The target was the Peptidase S24-like protein from Neisseriaceae, or possibly one domain of it.

Target sequence: MSKTPSAIPARLIGNSGKPIDQAEKQPAPLELSNELADRLGIHLENCGFFMADGIAMKPTFEGECLILADLSDTILKDGKIYCLEIGAHRWVRRVQVLLDKIILMADNPDYADMEISGEDLNRLNVLGRVRGVWRTFP

Starting minibinder: GPGPYTGTRTRPYDAADATEAMAIVVAGVNNARRDRIAEVTLPINISAVSDADIERLIAVIRRFDVRVEIERGRRGAPERRVLVVTRRFPQ

In silico complex, binder last:
Amino acid sequence: MSKTPSAIPARLIGNSGKPIDQAEKQPAPLELSNELADRLGIHLENCGFFMADGIAMKPTFEGECLILADLSDTILKDGKIYCLEIGAHRWVRRVQVLLDKIILMADNPDYADMEISGEDLNRLNVLGRVRGVWRTFP
Amino acid sequence: GPGPYTGTRTRPYDAADATEAMAIVVAGVNNARRDRIAEVTLPINISAVSDADIERLIAVIRRFDVRVEIERGRRGAPERRVLVVTRRFPQ
Repeated sequence: MSKTPSAIPARLIGNSGKPIDQAEKQPAPLELSNELADRLGIHLENCGFFMADGIAMKPTFEGECLILADLSDTILKDGKIYCLEIGAHRWVRRVQVLLDKIILMADNPDYADMEISGEDLNRLNVLGRVRGVWRTFP
Repeated sequence: GPGPYTGTRTRPYDAADATEAMAIVVAGVNNARRDRIAEVTLPINISAVSDADIERLIAVIRRFDVRVEIERGRRGAPERRVLVVTRRFPQ
């Protein structure tokens, strides 16, 4: 077990856009080995964990997943996956950056892209870049 | 001493094109709003961005209620241009 300097509480992120209930009990912080993080090129002190659910990012990930996000990496790059907040709702999407708009793309082709442009650009907060996903198989 | 709080990065962000510069502004301004920072200053190296694309970029980012200034390089780096984007949030 590595002695990681950061305890990062897991946060619930729903792909359905559900708001965070502040009355929800906070789980114990999750820890990752600093040695493993170094081998993967991840700076744990900047990371958080998010719970994703749903099938919008299938086949990249689906169902209840624990997502590792780099919370310091908030400048959107084409083709990368981000945790995003629009109003009171949170999303995990692949992005395309254009001069006057940001397109939030679901990897599942059954889901429509979301275009963020004009005044809606003021409502978009980038929480962090997805660096990893843990999921279990029944 | 120094003035009010600023959310200022002193080393410019590098932008290879106008879309990268726009992404920097979106992240910088909106995250400063979320974190309740009184003022944010985003210096962006736009030396690689054409004059036409700089004009289009400025038109897009005005929606963030920002002040925009362009600082040009000195004689040793005359092509260097830094877009300085500043947003102050009312208290």

Every structure and binding outcome described here was predicted by computation, and none was measured.

## Candidate 1: Met22Ile and Ala23Ser

Met22Ile and Ala23Ser, in the binder's first helix, together made predicted binding much weaker, and the starting design remained the parent. Met22 had rested against the target's Leu99, while Ala23 grazed the target's Ile75, Leu76 and Val97. The mutant could not be placed reliably. A hydroxyl among nonpolar side chains may have been costly, as may the shorter reach of isoleucine, but the two effects could not be separated.

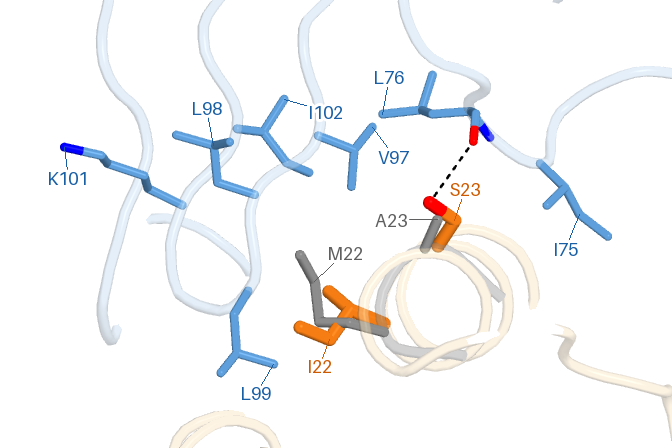
Met22Ile and Ala23Ser near the target's Ile75, Leu76, Val97 and Leu99, with old side chains in gray, new ones in orange and target residues in blue. Dashes in these pictures mark polar contacts in a single prediction; the text follows the consensus of the predictions, so the two can differ.

## Candidate 2: Thr19Asp, Ala23Leu and Arg33Glu

The combination of Thr19Asp, Ala23Leu and Arg33Glu was expected to hurt badly and was dropped. Along the first helix, Thr19 had lain against the target's Leu98 and Leu99, and Arg33 had hydrogen-bonded to the backbone of the target's Asn122. No dependable complex emerged. Aspartate brought charge to a greasy patch and glutamate could not replace arginine as a donor, so either might have been responsible, whatever leucine did at position 23.

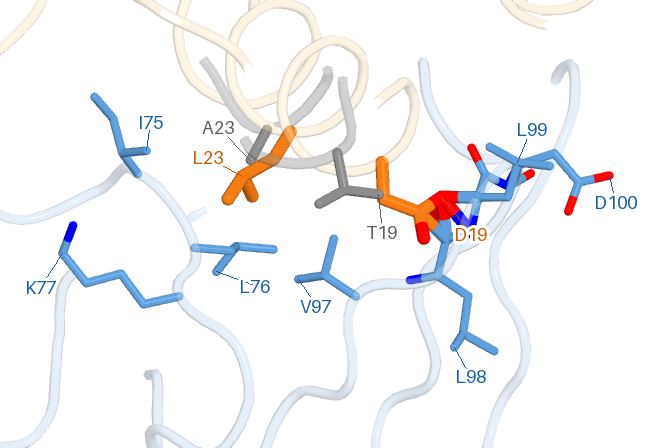
Thr19Asp and Ala23Leu beside the target's Ile75, Leu76, Val97, Leu98 and Leu99.

## Candidate 3: Glu20Tyr, Asn30Ser and Leu57Phe

With Glu20Tyr, Asn30Ser and Leu57Phe, predicted binding fell sharply, so the parent stood. Glu20 had made no lasting contact, but Asn30 had hydrogen-bonded to the target backbone at Leu121 and Leu124, and Leu57, in the second helix, had leaned on the target's Leu99. The mutant's position was uncertain. Serine was probably too short to bridge the backbone groups as an amide could, although either new aromatic ring may also have interfered.

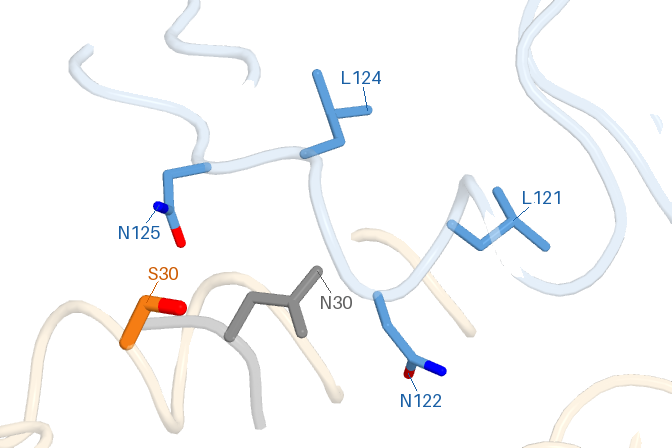
Asn30Ser, overlaid on the parent's pose, near the target's Leu121, Asn122, Leu124 and Asn125.

## Candidate 4: Ala23Met

Ala23Met alone left predicted binding far weaker and was not kept. Alanine had only skimmed the target's Ile75, Leu76 and Val97, and the methionine variant had no trustworthy binding mode. A flexible nonpolar side chain is chemically suited to such neighbors, so the contacts did not explain the loss in this parent.

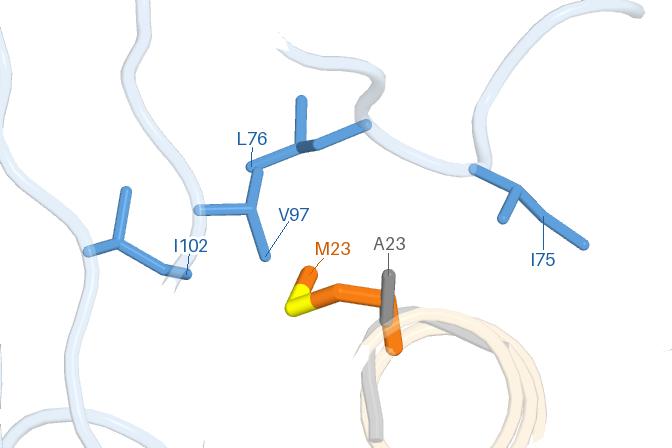
Ala23Met among the target's Ile75, Leu76, Val97 and Ile102.

## Candidate 5: Arg63Ala

Arg63Ala, in the second helix, was expected to help, and this candidate became the parent. Arginine had lain against the target's Gly118 while its backbone hydrogen-bonded to the target's Asn122. Alanine gave up the first contact and kept the second, which needed no particular side chain. The long, flexible arginine may have cost more to hold in place than its packing returned.

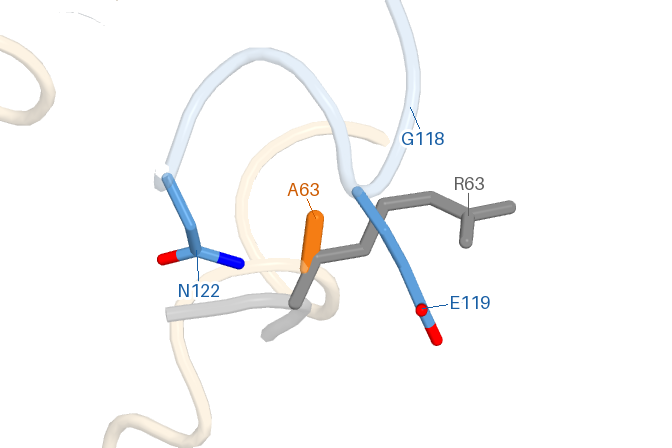
Arg63Ala next to the target's Gly118, Glu119 and Asn122.

## Candidate 6: Ala23Met

Made on the parent carrying Ala63, Ala23Met was expected to hurt severely and was set aside. Alanine's light touch on the target's Ile75, Leu76 and Val97 again gave way to an unresolved complex. Trimming position 63 had evidently not been enough to accommodate methionine.

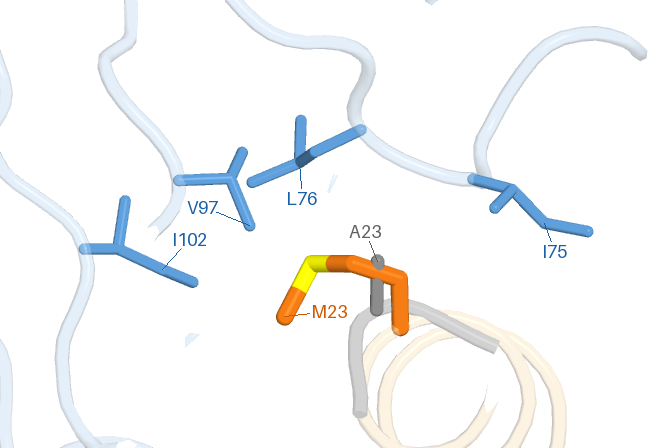
Ala23Met facing the target's Ile75, Leu76, Val97 and Ile102.

## Candidate 7: Val26Ile

Val26Ile, in the first helix, weakened predicted binding, and the parent was retained. In that parent, valine only brushed the target's Ile102 and Leu121. Isoleucine packed more fully against Ile102, and the binder's Ala23 settled onto the target's Leu76. These added contacts did not account for the outcome, and showed that closer packing need not improve a design.

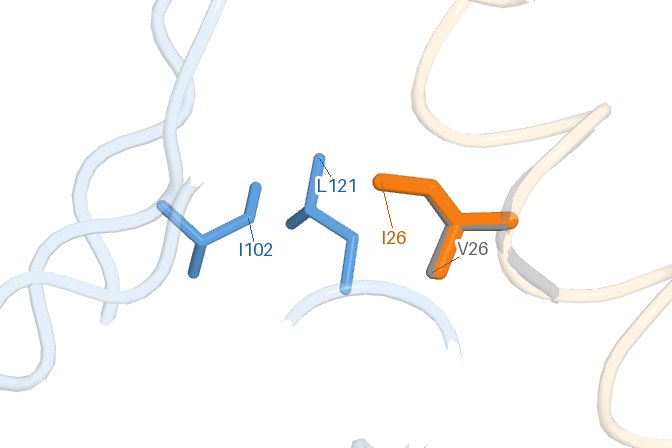
Val26Ile with the target's Ile102 and Leu121.

## Candidate 8: Ala18Pro

Predicted binding was essentially unchanged by Ala18Pro, which was not adopted. Alanine had made glancing contact with the target's Leu99, and the proline ring sat more snugly against it. Proline was probably tolerated because it lay near the start of the first helix, where its missing backbone NH matters little.

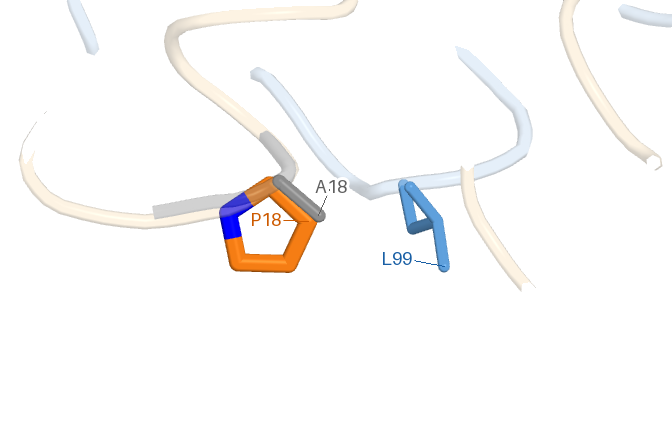
Ala18Pro beside the target's Leu99.

## Candidate 9: Tyr13Arg, Asn31Asp and Arg33Met

Tyr13Arg, Asn31Asp and Arg33Met were jointly expected to hurt a great deal, and none was carried forward. Tyr13, on a binder strand, had covered the target's Ile75. Asn31 had hydrogen-bonded to the target's Thr74, and Arg33 to both the backbone and side chain of the target's Asn122. The mutant found no convincing pose. Losing an aromatic surface or either hydrogen-bond donor could have contributed.

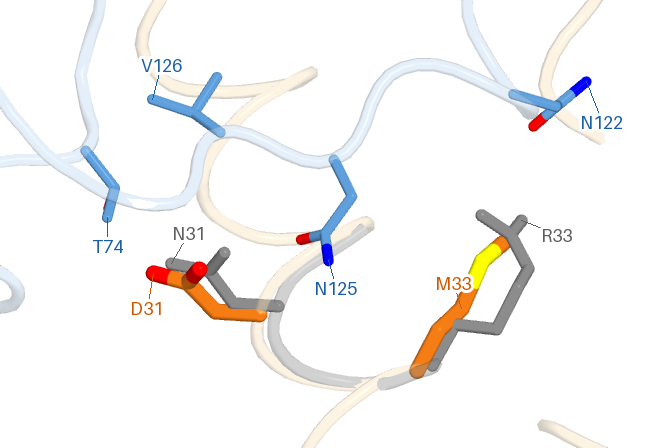
Arg33Met and Asn31Asp, overlaid on the parent's pose, near the target's Thr74, Asn122, Asn125 and Val126.

## Candidate 10: Ala23Met, Ala27Lys and Asn31His

Ala23Met, Ala27Lys and Asn31His, on successive turns of the first helix, gave far weaker predicted binding and were discarded. Ala27 had sat against the target's Ile75 and Asn31 had bonded to its Thr74, but the mutant's contacts could not be assigned. Lysine may have been too long and polar for its site. However, Ala23Met alone had already caused a large loss in this parent, so little could be concluded about its companions.

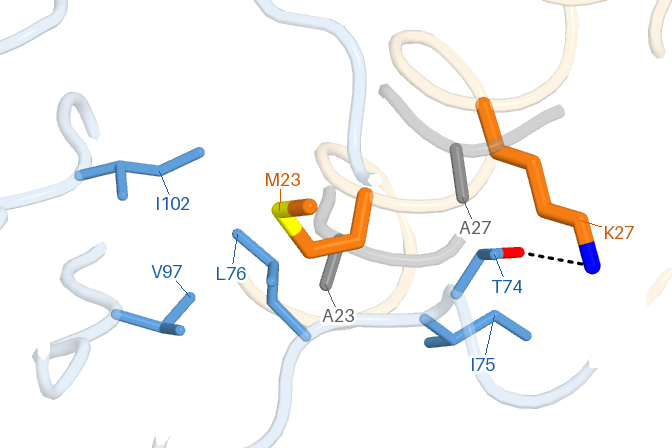
Ala23Met and Ala27Lys by the target's Thr74, Ile75, Leu76, Val97 and Ile102.

## Candidate 11: Val60Ala, Val66Pro and Arg67Glu

Predicted binding was stronger with Val60Ala, Val66Pro and Arg67Glu, and all three passed into the new parent. In the second helix, Ala60 packed against the target's Leu99 and Asp100, as valine had. In the following loop, where neither old residue had held a contact, Pro66 just reached the target's Glu119 and Glu67 stayed clear.

Elsewhere, the binder's Ala63 exchanged its hydrogen bond to the target's Asn122 for a backbone-to-backbone bond with Glu119. The binder's Arg33 lost its bond to the Asn122 side chain, and its Pro4 met the target's Ile75. A smaller residue at 60 and a stiffer loop may have let the binder reseat itself, but no single mutation could be credited.

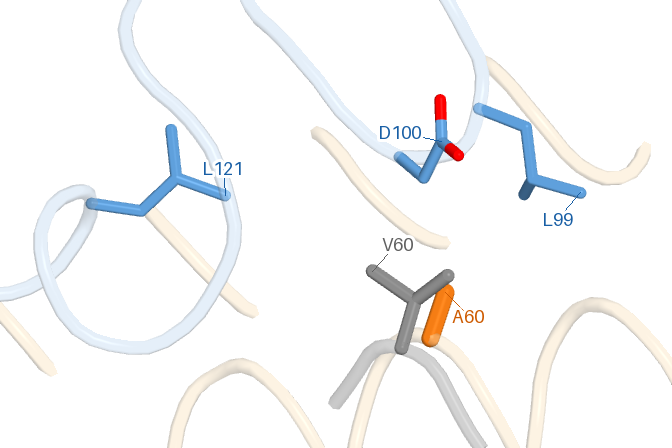
Val60Ala near the target's Leu99, Asp100 and Leu121.

## Candidate 12: Ala60Leu

Ala60Leu was expected to hurt greatly, and alanine stayed. The methyl group had fitted against the target's Leu99 and Asp100, whereas the leucine variant could not be docked with confidence. Since valine had also fitted here in earlier parents, leucine's longer reach probably exceeded the space beside this target loop.

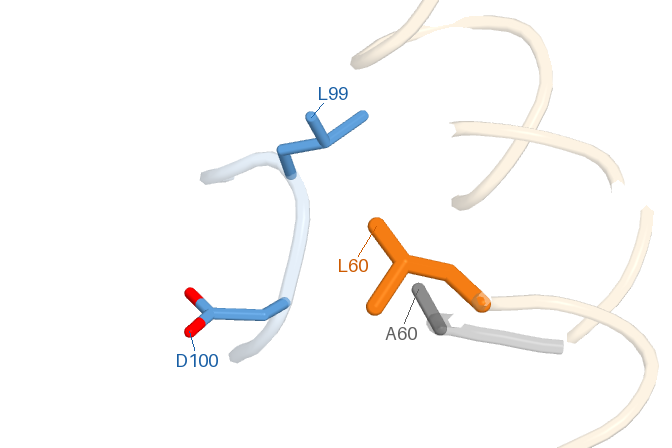
Ala60Leu at the target's Leu99 and Asp100.

## Candidate 13: Met22Phe

Met22Phe made no appreciable difference to predicted binding, so the parent kept methionine. The ring preserved the contact with the target's Leu99 and extended to its Asp100 and Leu121, while the binder's Pro4 left the target's Ile75. Position 22 apparently had room for a larger nonpolar group, but filling it brought no net gain.

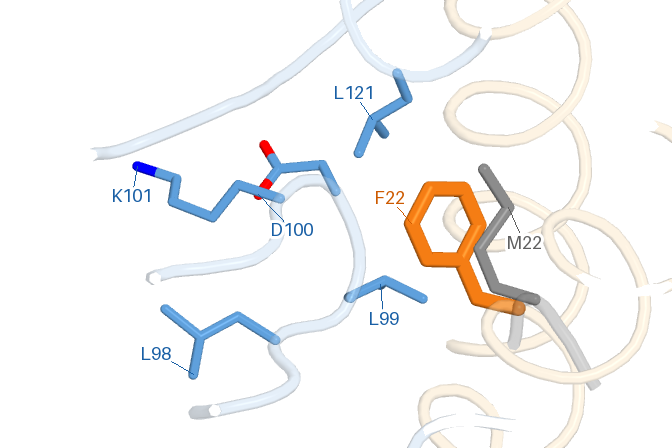
Met22Phe with the target's Leu98, Leu99, Asp100, Lys101 and Leu121.

## Candidate 14: Ala18Pro and Ala23Met

Together, Ala18Pro and Ala23Met strengthened predicted binding, and the pair was carried forward. Pro18 merely grazed the target's Leu99, like the alanine before it. Met23 turned alanine's faint contacts into packing against the target's Leu76, Val97 and Ile102. The binder's Thr19 gained contact with the target's Leu99, and its Pro4 lost contact with Ile75.

In earlier parents, methionine alone had been strongly unfavorable and proline alone neutral. Filling the hydrophobic patch therefore seemed to pay only in the right setting. That setting could have come from Pro18, from the mutations at 60, 66 and 67, or from both.

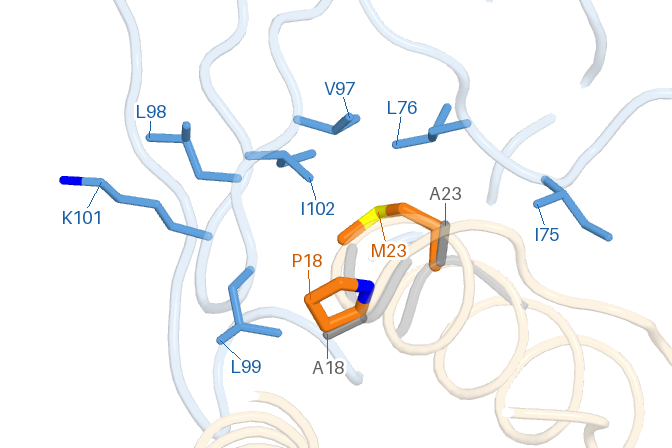
Ala23Met and Ala18Pro against the target's Leu76, Val97, Leu99 and Ile102.

## Candidate 15: Ala27Phe and Ala63Glu

A steep drop in predicted binding followed Ala27Phe and Ala63Glu, and neither was kept. Ala27 had nestled against the target's Ile75, and Ala63 had shared a backbone hydrogen bond with the target's Glu119. The mutant's placement was unreliable. Phenylalanine may have crowded Ile75, or the new carboxylate may have been repelled by Glu119.

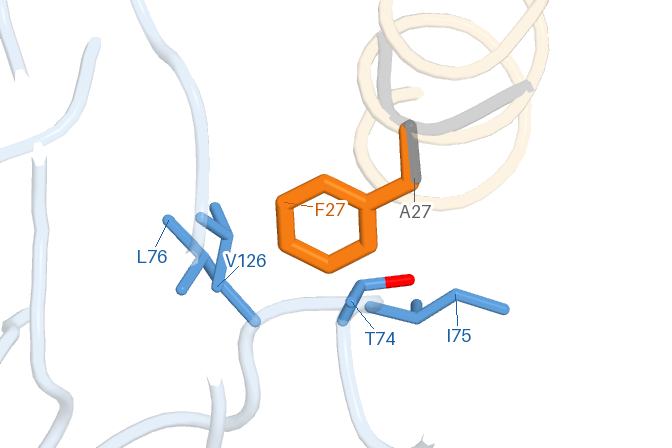
Ala27Phe, overlaid on the parent's pose, near the target's Thr74, Ile75, Leu76 and Val126.

## Candidate 16: Asn31Asp and Ala60Leu

Asn31Asp with Ala60Leu was expected to hurt heavily, leaving the parent in place. Asn31 had bonded to the target's Thr74 and Ala60 had abutted its Leu99 and Asp100, but the mutant yielded no credible complex. Leucine at 60 had been enough to cause such a loss in the previous parent, so the cost of aspartate remained unknown.

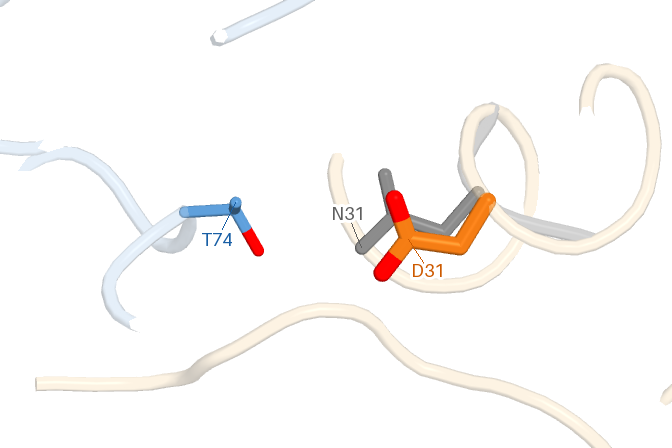
Asn31Asp, overlaid on the parent's pose, beside the target's Thr74.

## The final design

Candidate 14 was the best overall, with a confidently modelled interface and far stronger predicted binding than the start. It carried Ala18Pro, Ala23Met, Val60Ala, Arg63Ala, Val66Pro and Arg67Glu.

Final sequence: GPGPYTGTRTRPYDAADPTEAMMIVVAGVNNARRDRIAEVTLPINISAVSDADIERLIAAIRAFDPEVEIERGRRGAPERRVLVVTRRFPQ

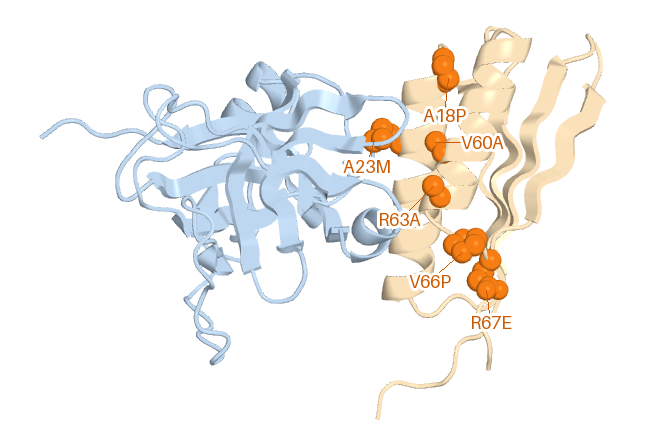
The final complex, with the target in pale blue, the binder in pale orange and the side chains that differ from the start as orange spheres.

The predictions favored nonpolar cover for the target's hydrophobic loops and strands. The binder's Tyr13, Ile24 and Ala27 gathered around the target's Ile75, while Thr19, Met22, Arg56, Leu57 and Ala60 surrounded its Leu99, and Phe64 lay on its Leu121 and Asn122. Position 22 accepted methionine or phenylalanine. Methionine at 23 filled the patch at the target's Leu76, Val97 and Ile102, but was favored only alongside the other final mutations.

Hydrogen bonds complemented this packing, from the binder's Asn30 and Arg33 to the target backbone at Leu121, Asn122 and Leu124, and from its Asn31 to the target's Thr74. Every candidate that replaced these residues fared poorly, though always with other mutations present.

Small side chains were favored at binder positions 60 and 63, the latter bonding to the target's Glu119 through its backbone. The clearest things to avoid were leucine at 60 and, less severely, isoleucine at 26. On the weaker evidence of combined mutations, the predictions also favored keeping Ala27 small and keeping acidic groups away from positions 19, 33 and 63.